Scientist: The target is a nucleoside diphosphate kinase regulator from Paracoccus: MSKHMTNSRNRPGRQPKIILDQATVHRIESLGQRLYQSNPTLADRLFGELGRARLVSRDKLPANVVSLGRRVTYRDEATGEEKVVVLTSPEDADISQQRISVLTPIGVALLGLSEGAQFGWNDRTGATRSLTVLRVEAAEAVVI

The starting binder is a nanobody of 112 residues: EVQLVESGGGLVQAGGSLRLSCVASGITISSATLAWYRQPPGNERDWVATIRRSGTFYADSVKGRFTVSRDNAKNTLYLQMNSLEPEDTATYYCWDPSRQIWGQGTLVTVSS

Co-folded model of the target and the binder:
């Protein structure tokens, strides 16, 4: 017996506002415009989040907020697995080094979240997916 | 309570036009990112168009035929569909990606 109804996909007010500095927003908007050609659903998620973000000056971006170049420990609530990644621009992505592009489903979900925040969305099948940010820290210099 | 309600669907002959409406309540749409998607019978939901504060974006299959716009006074998103073809037959949905809210849909049937 299925407990999921079509109207359960509407989850107003559950998503925390993300926090970003203006320079990061501009860079991600520039990188992400091409997504409408290949992945318009992800583009809509990305630009929807950017459009409601709380903007701060770069020197006031909290250290515990996910942003480009920071290392994130998160829990994938669908699997219970904890993962450690560095969030990057697409050209710097390297899965073998745990560097994921901001222009991926996980990258969009993590961007701008504070430690302790959870982000949820429905995938193409209507199943609820979510992740929780456990720790945010400055990235190591692995991009040598 | 945030709601999106679509209307304006119906039966139209190929080559015809329809305008769909999506009335928002519980949110202000003036600078929001809002989108139109459609689900053809027996198929997955496909992106149609998105309006952002900075511009509008269209799927290649509808460019030049469909126009998205908004009327801030009525808190309403529109989809003007011209030169309709049978492959445009679908249930059309309004989508707020930041709140992850879908409308209930409005059926458009294009007969040849």
């Amino acid at each position: 017996m299925s407990k999921h109804m079509t109207n359960s996909r509407n989850r107003p007010g559950r998503q925390p506002k993300i926090i970003l500095d203006q320079a990061t927003v501009h860079r991600i908007e520039s990188l992400g415009q091409r997504l409408y050609q290949s992945n318009p659903t992800l583009a809509d998620r990305l630009f929807g989040e950017l459009g409601r973000a709380r903007l701060v000056s770069r020197d006031k971006l909290p250290a515990n907020v996910v942003s480009l170049g920071r290392r994130v420990t998160y829990r994938d609530e669908a699997t219970g697995e904890e993962k450690v990644v560095v969030l990057t621009s697409p050209e710097d992505a390297d899965i073998s080094q745990q560097r994921i592009s901001v222009l991926t489903p996980i990258g969009v979900a993590l961007l701008g979240l504070s430690e302790g925040a959870q982000f949820g969305w429905n995938d193409r099948t209507g199943a609820t997916r979510s992740l929780t940010v456990l720790r945010v820290e400055a990235a190591e210099a692995v991009v040598i | 309570e945030v709601q999106l309600v679509e209307s304006g669907g119906g039966l139209v002959q190929a080559g015809g036009s329809l305008r769909l409406s999506c009335v928002a309540s519980g949110i202000t749409i003036s600078s929001a990112t809002l989108a139109w998607y459609r689900q053809p019978p027996g198929n997955e939901r496909d992106w149609v168009a998105t309006i952002r504060r900075s511009g509008t974006f269209y799927a290649d299959s509808v460019k030049g035929r469909f126009t998205v716009s908004r009327d801030n006074a009525k808190n309403t998103l529109y989809l003007q569909m011209n030169s309709l073809e049978p492959e445009d037959t679908a249930t059309y949905y309004c989508w707020d990606p930041s709140r992850q809210i879908w409308g209930q849909g409005t059926l458009v049937t294009v007969s040849s």

Where do they meet?

Colleague: Mainly along a helical stretch of the target that includes Y36, P40, T41, D44, F47, G48 and R52. The binder covers it with framework residues and all three CDR loops, and CDR3 also reaches target G120 to N122. Numbering runs sequentially along each chain rather than following an antibody scheme. All structures and binding effects here are computed, not measured.

Scientist: The first candidate is S98I in CDR3, where the serine rests against target G48 and R52. Is it a predicted improvement or a regression?

Colleague: A large regression, with no reliable pose to examine. A bulky, branched side chain may not fit so close to the helix. The starting design remains the parent, the best design so far and the basis for the next mutation.

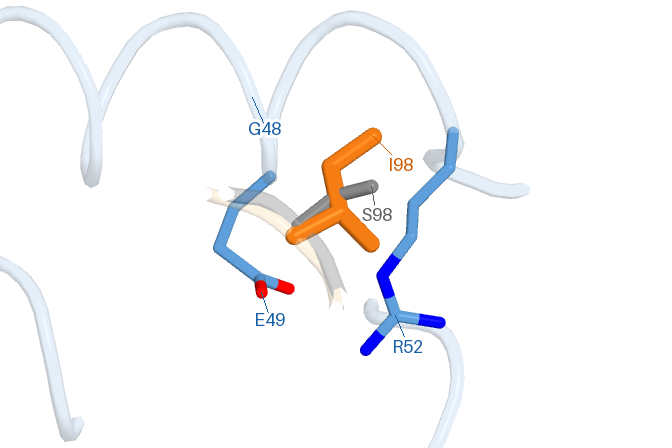
S98I laid onto the parent's pose, with the old side chain gray, the new one orange, and target G48, E49 and R52 blue. Throughout, dashed lines are the polar contacts of just the one model drawn; the text follows the consensus of the predictions, so the two can differ.

Scientist: W95, also in CDR3, only grazes target D44. Does W95L hurt predicted binding?

Colleague: Yes, it hurts, so W95 stays. The candidate's placement is uncertain. With so little direct contact to lose, the tryptophan may matter for supporting the binder's own shape.

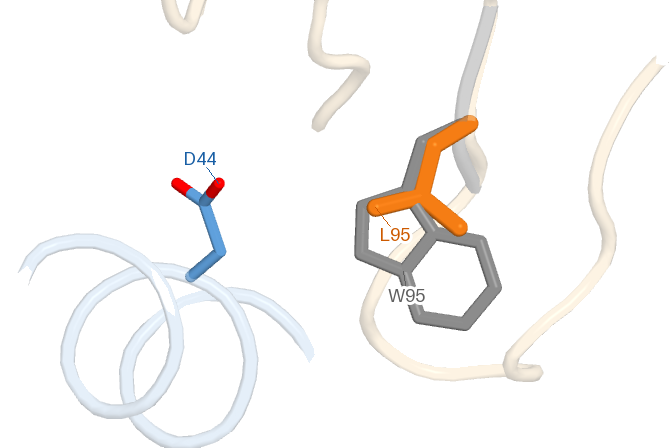
W95L laid onto the parent's pose near target D44.

Scientist: P97 in CDR3 lies against target D44. True or false: relative to the parent, P97I is expected to favor binding.

Colleague: False; it is expected to disfavor binding, and is dropped. No dependable pose emerges, though isoleucine may be too large for the space beside D44.

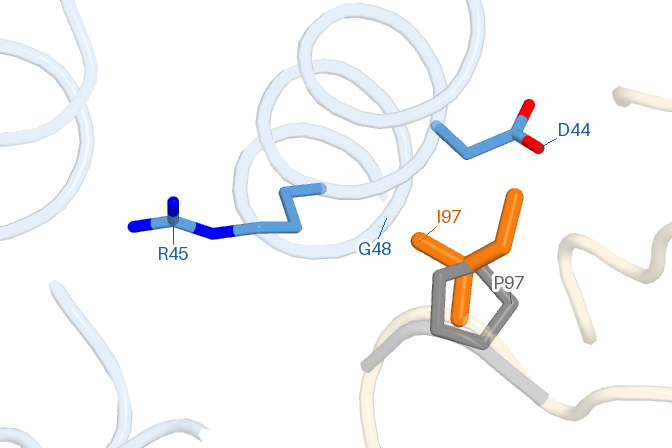
P97I laid onto the parent's pose beside target D44, R45 and G48.

Scientist: Take that same proline against target D44, and determine whether modelled binding rises after P97A.

Colleague: Yes, it rises, and this candidate becomes the parent. Alanine still touches D44, and the binder settles differently. A small side chain without proline's backbone constraint probably lets the loop fit better.

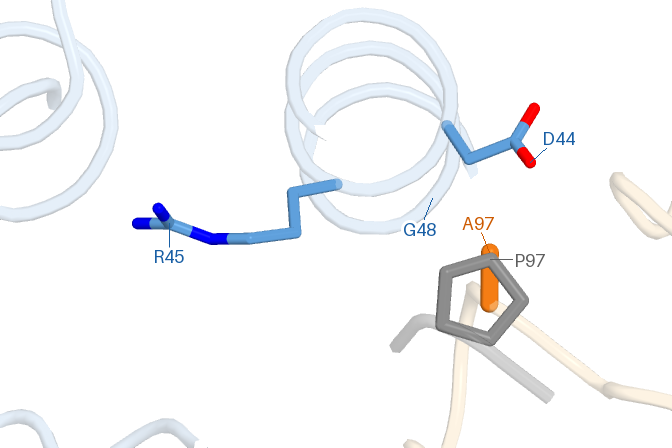
P97A beside target D44, R45 and G48.

Scientist: In this parent, binder S98 touches target G48 and hydrogen bonds to its backbone. Is S98P an improvement or a regression in computed binding?

Colleague: A regression, so serine stays. Proline contacts target G48 and R52 in a shifted pose, and binder Q100 gains a hydrogen bond to the backbone of target N122. However, the bond to G48 disappears. Proline cannot donate a hydrogen bond and restricts the loop, and either could outweigh the gains.

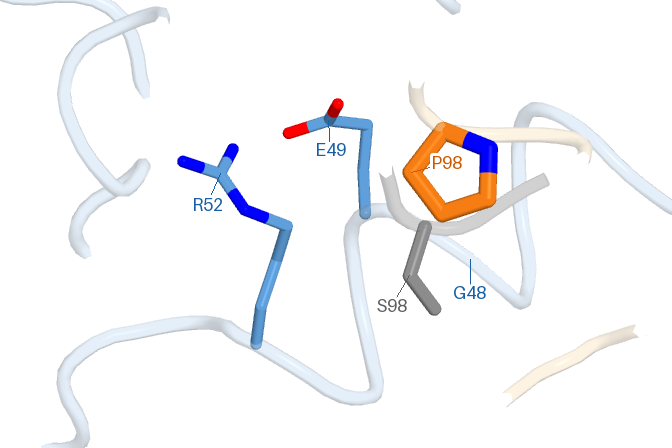
S98P with target G48, E49 and R52.

Scientist: I27 in CDR1 makes no consistent contact with the target. Is I27V predicted to hurt binding?

Colleague: No, it helps, and the parent becomes I27V/P97A. Valine has no consistent contact either, so the contacts do not explain the gain.

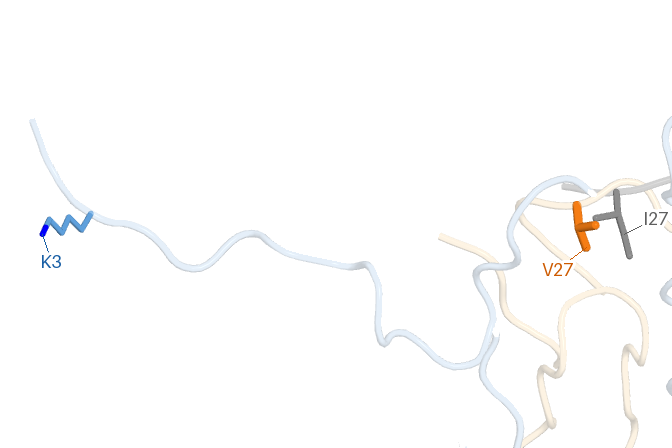
I27V shown with target K3.

Scientist: A35 in CDR1 just brushes target D44. True or false: A35Y would favor binding in the predictions.

Colleague: False; it would strongly disfavor it, and alanine is kept. The candidate has no trustworthy pose. My inference is that a tyrosine ring crowds a spot where the two proteins must approach closely.

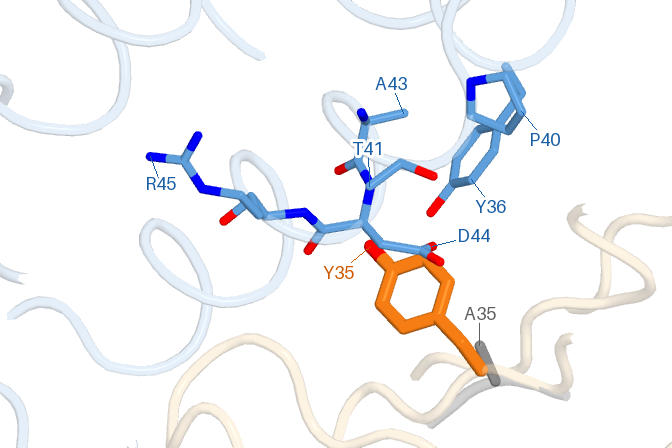
A35Y laid onto the parent's pose among target Y36, P40, T41, A43, D44 and R45.

Scientist: Binder A97 sits against target D44. Determine whether predicted binding rises after A97P, which restores proline with V27 now present.

Colleague: No, it falls sharply, so A97 stays. Proline still touches D44, but the pose moves. Since both residues reach the same partner, the difference probably lies in how the loop is held.

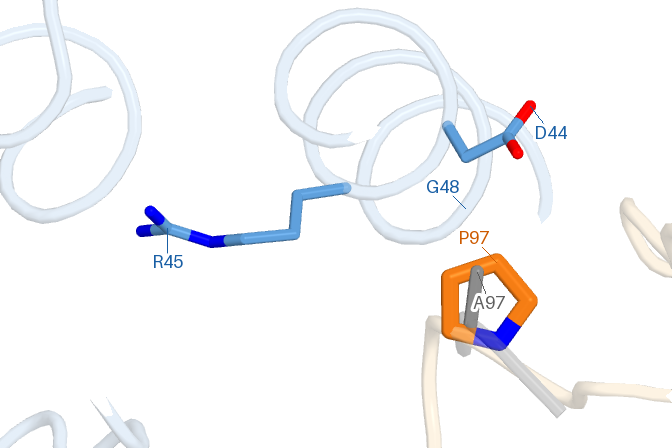
A97P beside target D44, R45 and G48.

Scientist: F57 in CDR2 leans on target Y36. For modelled binding, is F57G an improvement or a regression?

Colleague: A large regression, and the parent stands. The candidate cannot be placed with confidence. Glycine removes the whole side chain and loosens the backbone, so lost aromatic packing is a plausible cause.

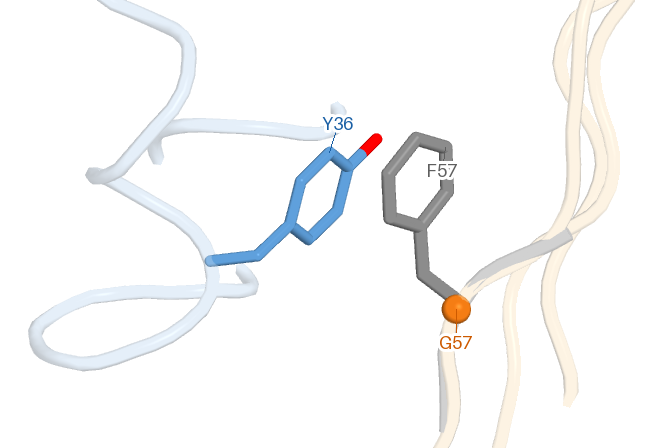
F57G laid onto the parent's pose next to target Y36.

Scientist: The binder's own R52, in CDR2, lies against target F47. Does R52Y hurt computed binding?

Colleague: No, it helps greatly, making I27V/R52Y/P97A the parent. The tyrosine contacts target E29, F47, L50 and G51, and hydrogen bonds to E29. As the pose shifts, binder R53 forms a salt bridge with target E29, while binder T33 and Y37 gain packing against target G48 and D44, respectively. Tyrosine seems to suit this patch by offering a ring to its nonpolar part and a hydroxyl to its acidic edge.

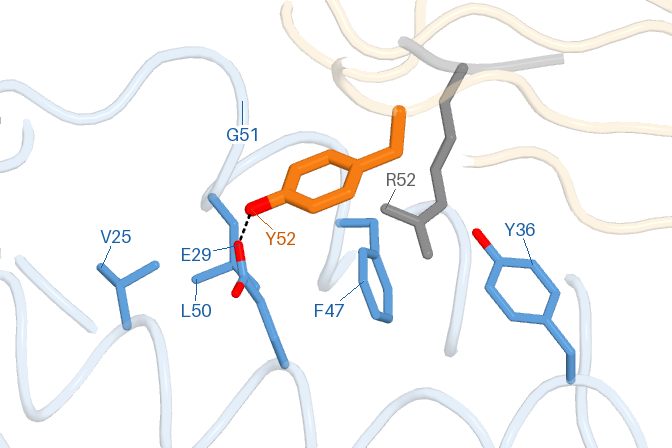
R52Y among target V25, E29, Y36, F47, L50 and G51.

Scientist: Binder F57 now touches target Q33, Y36 and F47. True or false: on this parent, F57G is expected to favor binding.

Colleague: False; it is expected to disfavor binding greatly, and is not kept. Glycine holds no lasting contact, and the pose changes. Binder Y52 trades its hydrogen bond to target E29 for one to Q33 and loses touch with L50, while binder Y37 loses its packing against target D44. The phenylalanine ring thus appears to help position other contacts too.

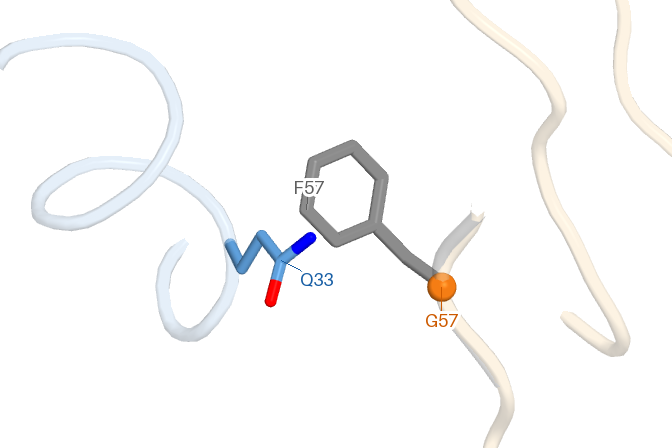
F57G near target Q33, with the parent laid onto the candidate's pose.

Scientist: F57V puts a smaller hydrophobic group in place of that ring on target Q33, Y36 and F47. Determine whether predicted binding rises.

Colleague: No, it falls, and F57 stays. Valine reaches only Y36. In the altered pose, binder Y52 again switches its hydrogen bond from target E29 to Q33 and leaves L50, and binder T50 loses packing against target D44. Binder R53 does pick up target L55, and binder S54 hydrogen bonds to target E29. Valine probably replaces only part of the ring's surface, which fits a milder loss than with glycine.

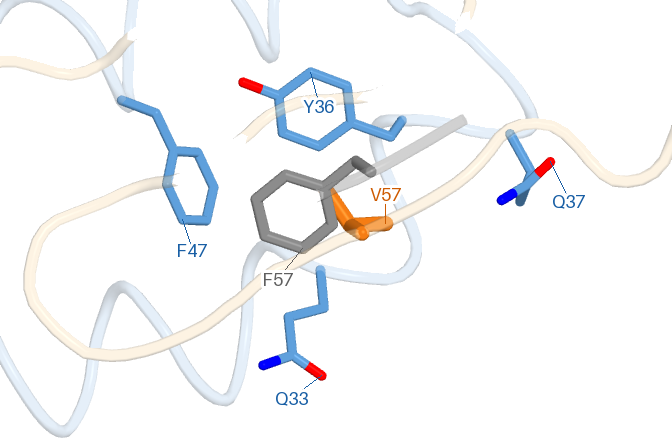
F57V with target Q33, Y36, Q37 and F47.

Scientist: Binder S98 now contacts target G48 and R52, hydrogen bonds to the G48 backbone, and uses its own backbone to bond to target Q15. Is S98Y a predicted improvement or a regression?

Colleague: A large regression, so serine is retained. Tyrosine reaches target R11, E49 and R52 and bonds to the Q15 backbone, but the G48 contacts vanish. Binder Q100 also loses its hydrogen bond to the target G120 backbone and its contact with W121. Together with isoleucine and proline, this suggests the position needs a small polar residue that can tuck against G48.

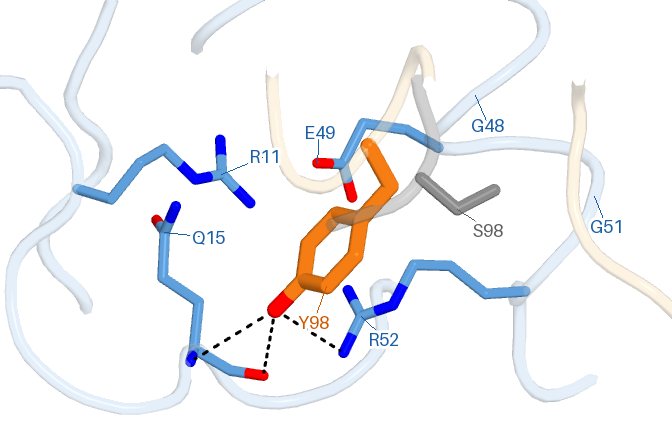
S98Y among target R11, Q15, G48, E49, G51 and R52.

Scientist: S31 in CDR1 skims target G51 and R52. Does S31N hurt modelled binding?

Colleague: No, it is essentially unchanged, and the parent keeps serine. Asparagine touches the same residues just as lightly, although binder W102 loses packing against target R9. This position is probably peripheral enough to accept either polar side chain.

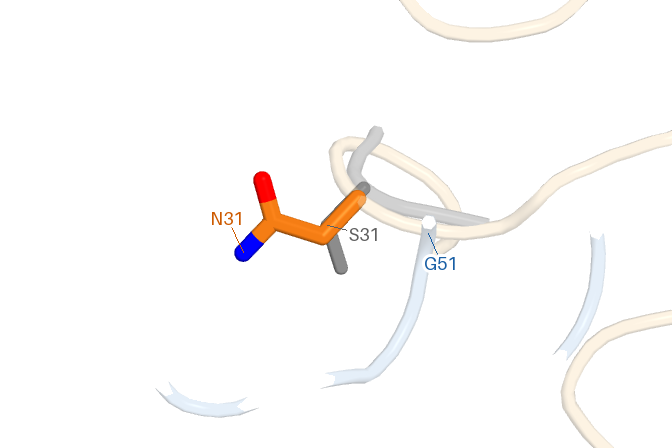
S31N near target G51.

Scientist: F57Y adds a hydroxyl to the binder's ring on target Q33, Y36 and F47. True or false: it would favor computed binding.

Colleague: False; computed binding is about the same, so phenylalanine stays. Tyrosine preserves those contacts and adds a hydrogen bond to Q33. The ring seems to be what matters, and the new bond may merely repay the cost of taking the hydroxyl out of water.

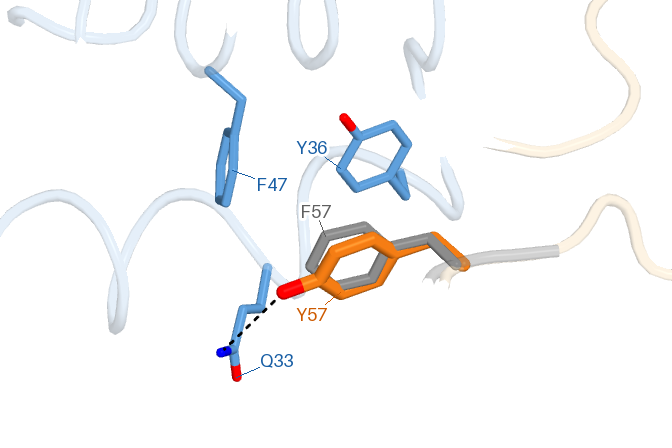
F57Y with target Q33, Y36 and F47.

Scientist: Which design comes out best overall?

Colleague: I27V/R52Y/P97A, which has a confidently modelled interface and is predicted to bind far better than the start. Its sequence is: EVQLVESGGGLVQAGGSLRLSCVASGVTISSATLAWYRQPPGNERDWVATIYRSGTFYADSVKGRFTVSRDNAKNTLYLQMNSLEPEDTATYYCWDASRQIWGQGTLVTVSS

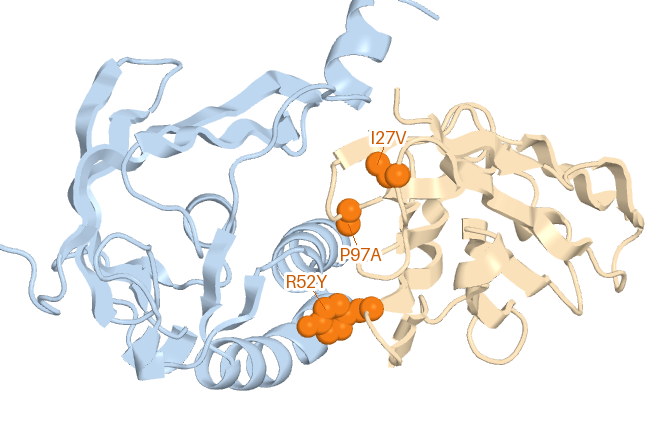
The whole final complex, with the target pale blue, the binder pale orange, and the side chains changed by I27V/R52Y/P97A as orange spheres.

Scientist: So what does this target want from a binder?

Colleague: The predictions favor aromatic rings in CDR2: tyrosine at binder position 52, spanning target E29 and the patch around F47 and L50, and phenylalanine or tyrosine at 57, against target Q33, Y36 and F47. Close to target D44 and G48 they favor small residues, namely binder A35, A97 and a hydrogen-bonding S98. They also prefer binder V27 and W95, despite little or no direct contact.

Other modelled contacts support the interface, though no candidate tests them. Binder Y37 and T50 hydrogen bond to target D44, binder W47 covers target Y36 and P40, binder R53 pairs with target E29, and binder T33, Q100 and W102 bond to the target's backbone.

The predictions argue against bulk at binder positions 35, 97 and 98, proline at 97 or 98, and removing the ring at 57. Extra contacts offer little when making them displaces the ones already there.